The target is an Rrf2 family transcriptional regulator from Chloroflexota, or possibly one domain of it: MRVSMKVDYGVRALVDLAQHHGHGPTSSSTVATRQGIPEQYLNQLLALLNRSGIVKSKRGPHGGHMLALSPNDITLTMVMNTLEQQVAPLDCLHNPSDCDLSPACAQREMWRSVEEAFDSVLDSTTIGYLARRQRELSIAKMPLVQVQGLAQL

The starting design is a 90-residue minibinder: SGKDPEALKAGFTNFRLIKAAVEKKRPSRKIREAVARFDRKLERALGGRTDPEEVFAAFDALNEEEYERFVILFFDFFEENGELIKEELQ

The two are predicted to dock like this:
Amino acid sequence: MRVSMKVDYGVRALVDLAQHHGHGPTSSSTVATRQGIPEQYLNQLLALLNRSGIVKSKRGPHGGHMLALSPNDITLTMVMNTLEQQVAPLDCLHNPSDCDLSPACAQREMWRSVEEAFDSVLDSTTIGYLARRQRELSIAKMPLVQVQGLAQL
Amino acid sequence: SGKDPEALKAGFTNFRLIKAAVEKKRPSRKIREAVARFDRKLERALGGRTDPEEVFAAFDALNEEEYERFVILFFDFFEENGELIKEELQ
């Protein structure tokens, strides 16, 4: 299974907004810089997320984007449904009539189980969880700062 | 459940090393003041505890709300000062 660039960048943007929620709206240029996302592409993603009600925008010199829902209420399923329709691992899972063996296919049974497991993880994973976990990893590893070189002292 | 006290322990250890580096390398006033300011905030949040064993035990005992406050506290310091620390203390 492969996560699309839209979903990857969309999740990065939502996690960034969640991590900075208490500081008011965040500009698209700030999110783009922090997350390494091309700004024009990010603007397209933010427009989709705004239309779906996940993100809201404020105009003006202190404007920008912010989450419209609690981060703990934004599931990865919601993000996937907004940015791109989930592709089944096998075409006949959603179009049984397109496969001659569809009614009694052992391969179809196996791929249905894979799809169900994938959906279960997406349904149970929230932007709030990812944002919290990202903060924890950042303070433990300090991947943007060479403090570990100091630990050898 | 969802808490990771080891992340806080690593953050505390990393900050202690930053303090030691500040003393040894004598960096700019900007970083010295930022480190001193955070040191006071952290000490107040820890109820005056400074001994690593006592601090680590305190981190293991935090409830969810207290834990979240410490995660944000460390994250904000490292996010705000990370580039300057890299430039001056490396």

The starting site is a helical stretch of the target, where charged R132, R133, R135 and E136 lead into hydrophobic I139, A140 and M142. The binder meets it mainly with helices 1 and 4. All structures and binding effects here are computed, and none is measured. Each trial mutates the binder and is compared with the working design, the best one so far.

## Trial 1: K25R

Would K25R compromise the binder's hold on the target? Unlikely; the predicted hold stays about the same. In helix 1, K25 has no steady target contact, while arginine hydrogen-bonds to the backbone of target Q146. The new bond brings no clear gain, and lysine stays.

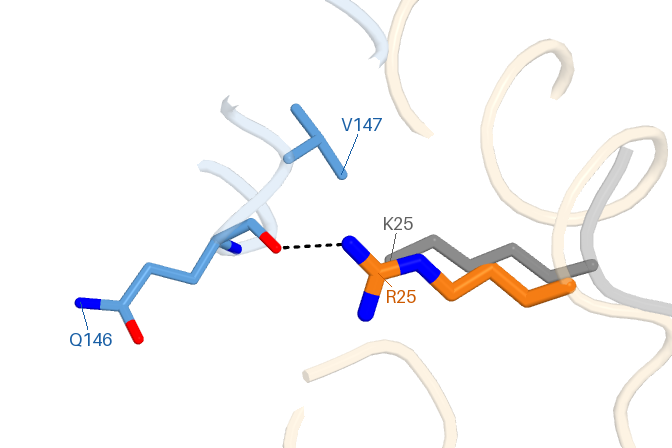
K25R beside target Q146 and V147, with the old side chain gray, the new one orange and target residues blue. Throughout, dashed lines are the polar contacts of just the one model drawn; the text goes by what most predictions agree on, which may be fewer bonds.

## Trial 2: I72K+F78W

I72K+F78W would impair recognition of the target. True? True, predicted recognition is impaired. In helix 4, I72 rests on target R135, and F78 on target I139 and M142. The variant cannot be placed with confidence. Charge repulsion at 72 or excess bulk at 78 could be responsible, and neither mutation is kept.

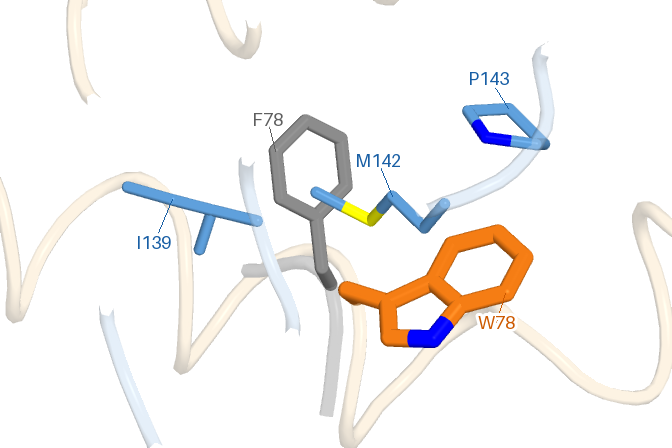
F78W with target I139, M142 and P143.

## Trial 3: L17V+K24R

With L17V+K24R, does binding drop? No, it is predicted to hold steady. Neither helix 1 position has a steady contact beforehand. V17 now meets target V145, R24 gains no partner, and binder Y67 loses its packing against target R132. The gain and loss may cancel, and the working design stands.

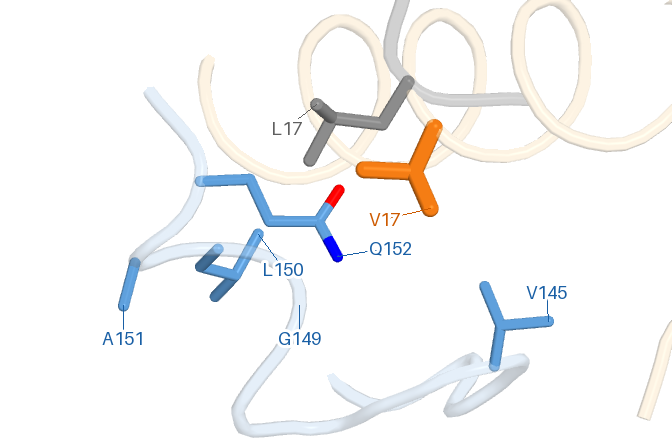
L17V with target V145 and G149 through Q152.

## Trial 4: E43R

Would E43R make the binder better? Probably not; its modelled binding looks unchanged. Neither side chain at this helix 2 position engages the target, which likely explains why reversing the charge matters so little. E43 stays.

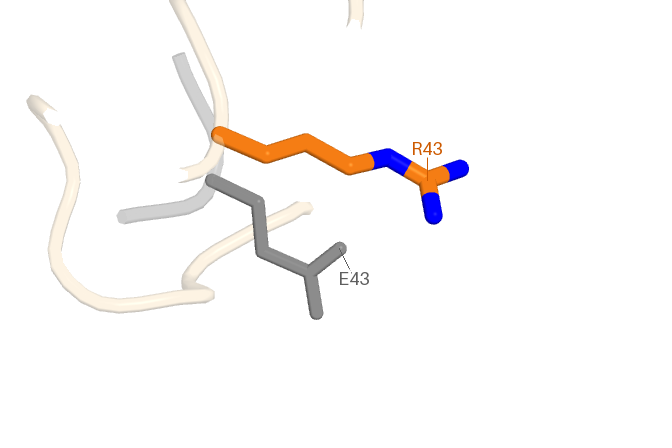
E43R, with no target residue close enough to draw.

## Trial 5: F74M+F75H

Is F74M+F75H likely to loosen the binder's hold? No, the computed hold is much the same. In helix 4, flexible, hydrophobic methionine takes over from F74 against target I139. Histidine keeps the contact of F75 with target R135 but gives up target S138. The pair is tolerated but not adopted.

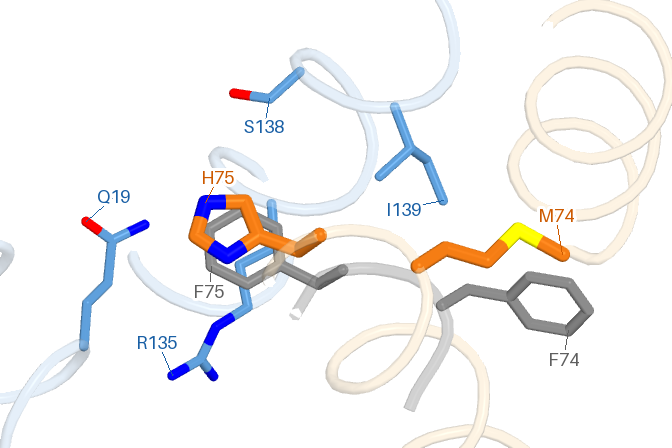
F74M and F75H with target Q19, R135, S138 and I139.

## Trial 6: N81L

Is it true that N81L would impair recognition? Not true; predicted recognition improves greatly. Polar N81 in helix 4 has no steady partner, whereas leucine packs against target Q146, and the pose shifts. Binder N14 gains a hydrogen bond to the backbone of target A140, and both N14 and binder I18 settle against target P143. Binder F78 leaves target M142.

Leucine suits the nonpolar stem of a glutamine, and it seems to help seat the binder farther along the target helix. This variant becomes the working design.

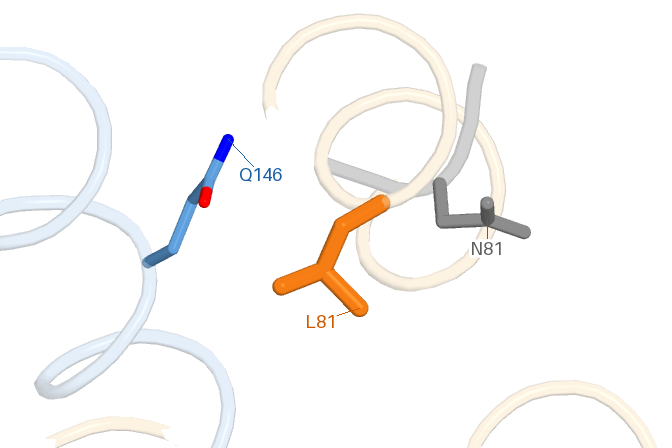
N81L beside target Q146.

## Trial 7: D4V+I72R

Judge the D4V+I72R variant: does binding drop? No, predicted binding stays level. Binder D4, in the opening loop, forms a salt bridge with target R133 but sits near the like charge of target E136; valine does neither. R72 leans on target R135 as isoleucine does.

Binder A7 and F78 gain contacts with target I139 and M142, respectively. Binder E64 and E68 lose their salt bridges to target R132 and R135, and binder E79 leaves target H20. The trade appears even, and the pair is set aside.

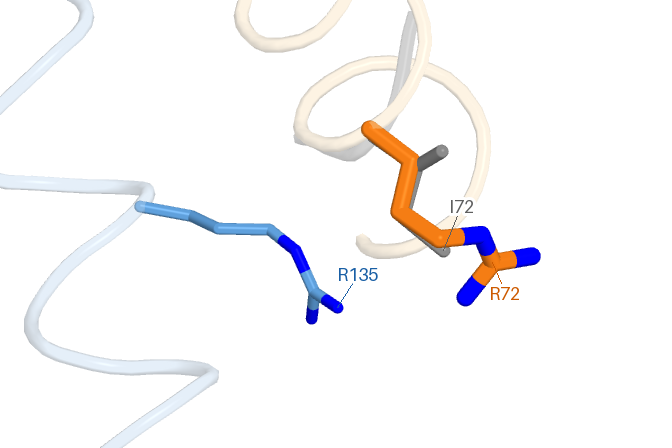
I72R beside target R135.

## Trial 8: K25R+D39E

Would K25R+D39E improve the binder? Probably not; the prediction hardly moves. In the working design, K25 now lies against target A151. Arginine keeps that contact and adds hydrogen bonds to the backbone of target A151 and L153, but binder E68 loses its salt bridge to target R135. Position 39, in helix 2, has no steady partner either way. Neither mutation is kept.

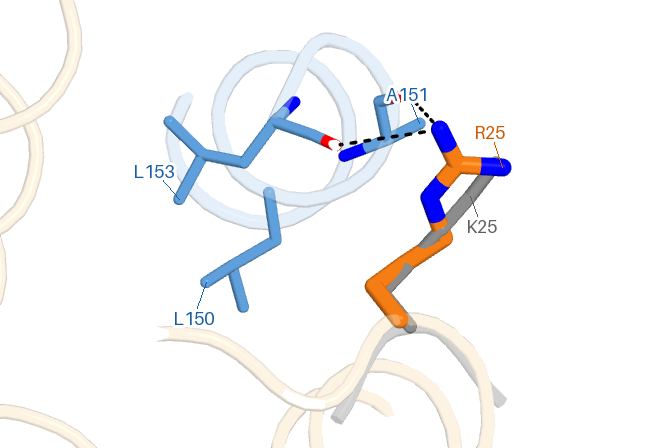
K25R with target L150, A151 and L153.

## Trial 9: K25R

Would K25R alone compromise the working design's hold? Unlikely; the modelled hold stays about the same. Arginine simply replaces lysine against target A151, without the backbone bonds of the previous trial. The two long, positive side chains seem interchangeable here, and K25 remains.

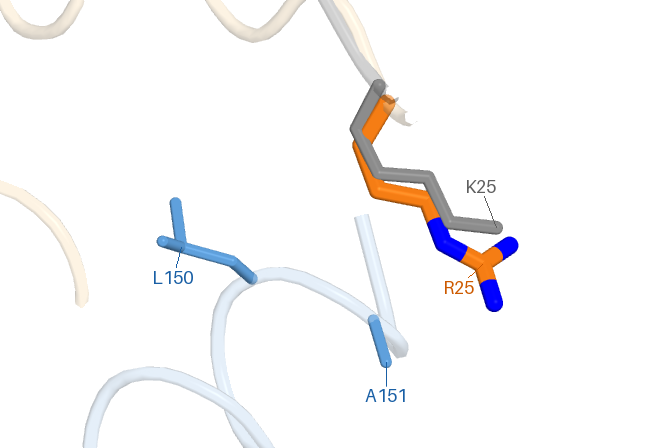
K25R with target L150 and A151.

## Trial 10: F78L

F78L would impair recognition of the target. True? Yes, recognition is predicted to suffer. F78 covers target I139 and P143, and its backbone hydrogen-bonds to target Q146. Leucine keeps all this and also reaches target M142, so the contacts alone do not explain the loss. A flat aromatic ring may fit this hydrophobic patch more closely, and F78 stays.

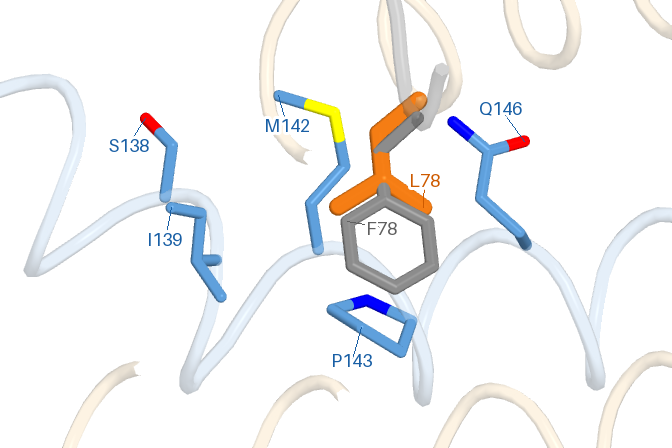
F78L with target I139, M142, P143 and Q146.

## Trial 11: D4V+D76E

Does D4V+D76E make binding drop? No, predicted binding climbs. Valine again removes both the salt bridge to target R133 and the like charge near target E136. In helix 4, D76 has no steady partner, and the longer glutamate only grazes target H23. Binder A7 gains target I139, while binder E64 loses its salt bridge to target R132.

Relief of repulsion may help, but D4V brings no net gain when paired with I72R, and neither mutation is tested alone. Both join the working design.

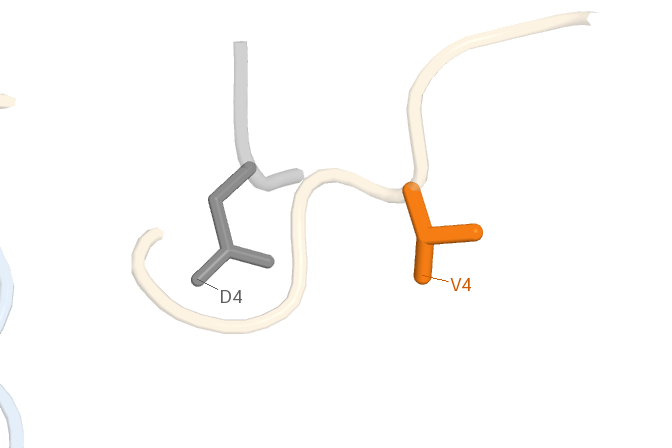
D4V, with the old binder laid onto the new pose and no target residue close enough to draw.

## Trial 12: K25V

Would K25V make the binder better? Probably not; its predicted binding looks far worse. K25 rests on target A151, and with valine no reliable pose emerges. Since arginine is tolerated, this position may need length, positive charge or both. Short, branched valine also tends to suit helices poorly. Lysine is retained.

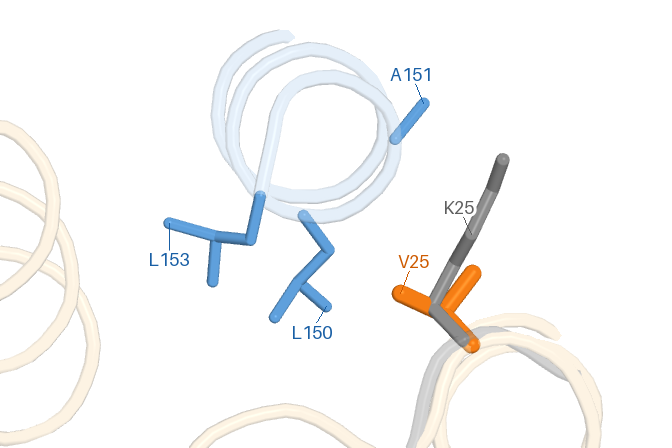
K25V laid onto the earlier design's pose, with target L150, A151 and L153.

## Trial 13: N14F+E68D

Would N14F+E68D compromise the binder's hold? Yes, the predicted hold weakens severely. In helix 1, N14 hydrogen-bonds to the backbone of target I139 and A140 and touches target P143, while E68 in helix 4 lies against target R132. The variant takes a different pose, with F14 on target V114 and F118, and D68 forming a salt bridge with target R12.

A phenyl ring cannot make asparagine's hydrogen bonds, and aspartate has less reach than glutamate, so either could unseat the binder. Both are discarded.

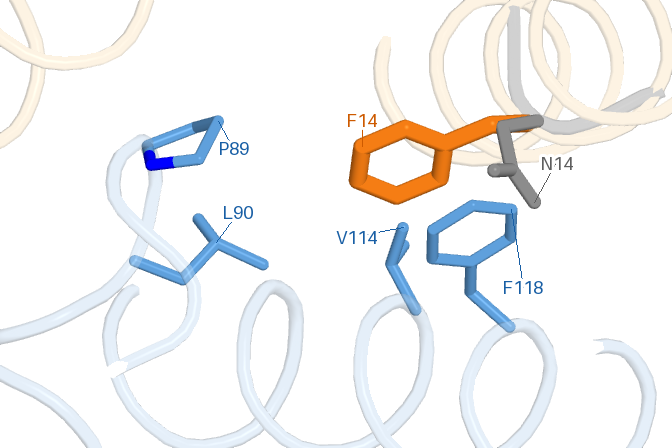
N14F with target P89, L90, V114 and F118, the old binder laid onto the new pose.

## Trial 14: E68L+E88G

E68L+E88G would impair recognition. Is that so? It is; computed recognition falls sharply. These helix 4 glutamates touch opposite ends of the site, E68 at target R132 and E88 at target L153, and the variant finds no dependable placement. Leucine removes a negative charge near the target's arginines, while glycine removes a side chain and may loosen the helix. The blame cannot be divided, and neither is kept.

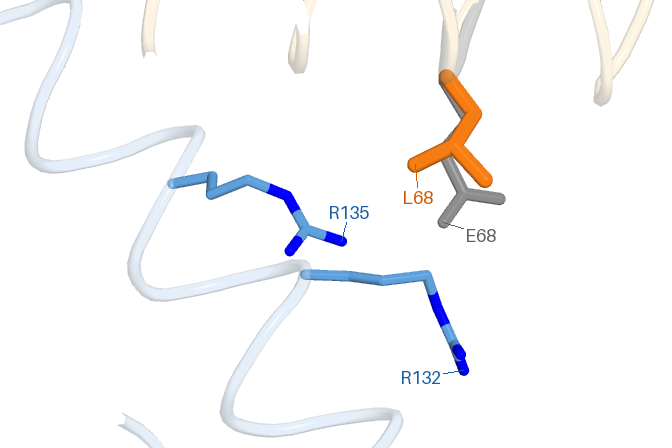
E68L laid onto the earlier design's pose, with target R132 and R135.

## Trial 15: K25M+E68W

Judge K25M+E68W: does binding drop? Yes, it is predicted to drop steeply. K25 against target A151 and E68 against target R132 both give way to uncharged residues, and no trustworthy pose results. Methionine keeps roughly the length of lysine, so its charge may matter, but bulky tryptophan could equally be the cause. The working design stands.

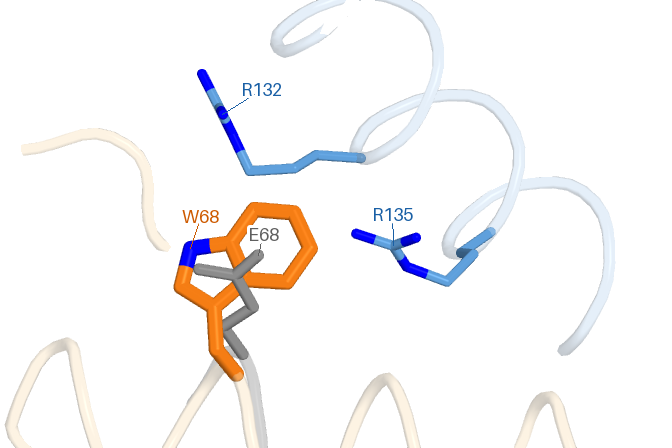
E68W laid onto the earlier design's pose, with target R132 and R135.

## Trial 16: F74W

Would F74W be an improvement? Probably not; predicted binding looks unchanged. The larger ring sits on target I139 as phenylalanine does, while binder I18 loses touch with target V147. Together with the methionine variant, this suggests that position 74 accepts various large hydrophobic side chains. F74 stays.

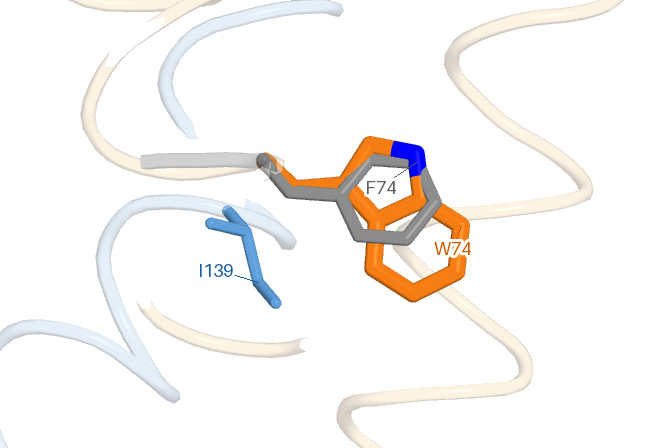
F74W beside target I139.

## Trial 17: I72V+L89R

Would I72V+L89R weaken the binder's hold? Unlikely; the expected hold is about the same. Valine still meets target R135. At the end of helix 4, L89 touches target Q152 and L153, and arginine keeps only L153. Binder K25 gains a hydrogen bond to the backbone of target A151, as binder N14 loses its bond to target I139. These exchanges seem to balance, and the pair is not adopted.

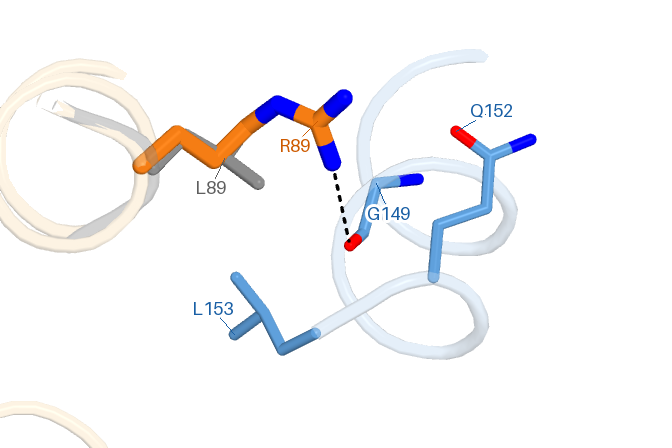
L89R with target G149, Q152 and L153.

## What does this target want from a binder?

The best design carries N81L and D4V+D76E, and is predicted to bind far better than the start, with a confidently modelled interface: SGKVPEALKAGFTNFRLIKAAVEKKRPSRKIREAVARFDRKLERALGGRTDPEEVFAAFDALNEEEYERFVILFFEFFEELGELIKEELQ

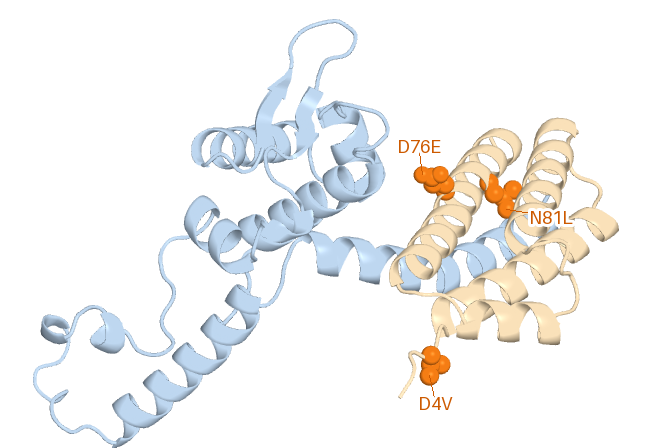
The final complex, with the target pale blue, the binder pale orange and side chains that differ from the start as orange spheres.

The predictions favor a long, mostly hydrophobic face along the target's C-terminal helix. The clearest gain comes from leucine at binder position 81, against target Q146. Phenylalanine at 78 is preferred over leucine against target I139 and P143, while 74 accepts several large hydrophobic residues. Binder I18, A21, V22, P27, I31 and I85 gather around target L150, though none is tested by mutation.

Among polar positions, the predictions favor lysine or arginine at binder 25, beside target A151. They also support keeping binder N14 for its bonds to the target backbone and binder E68 beside target R132, although both are changed only in pairs. V4 and E76 are favored together.

Avoid valine at 25, leucine at 78, and the paired changes that replace E68 or combine I72K with F78W. Extra contacts alone do not ensure better predicted binding, and changes at 39 and 43, away from the interface, show no benefit.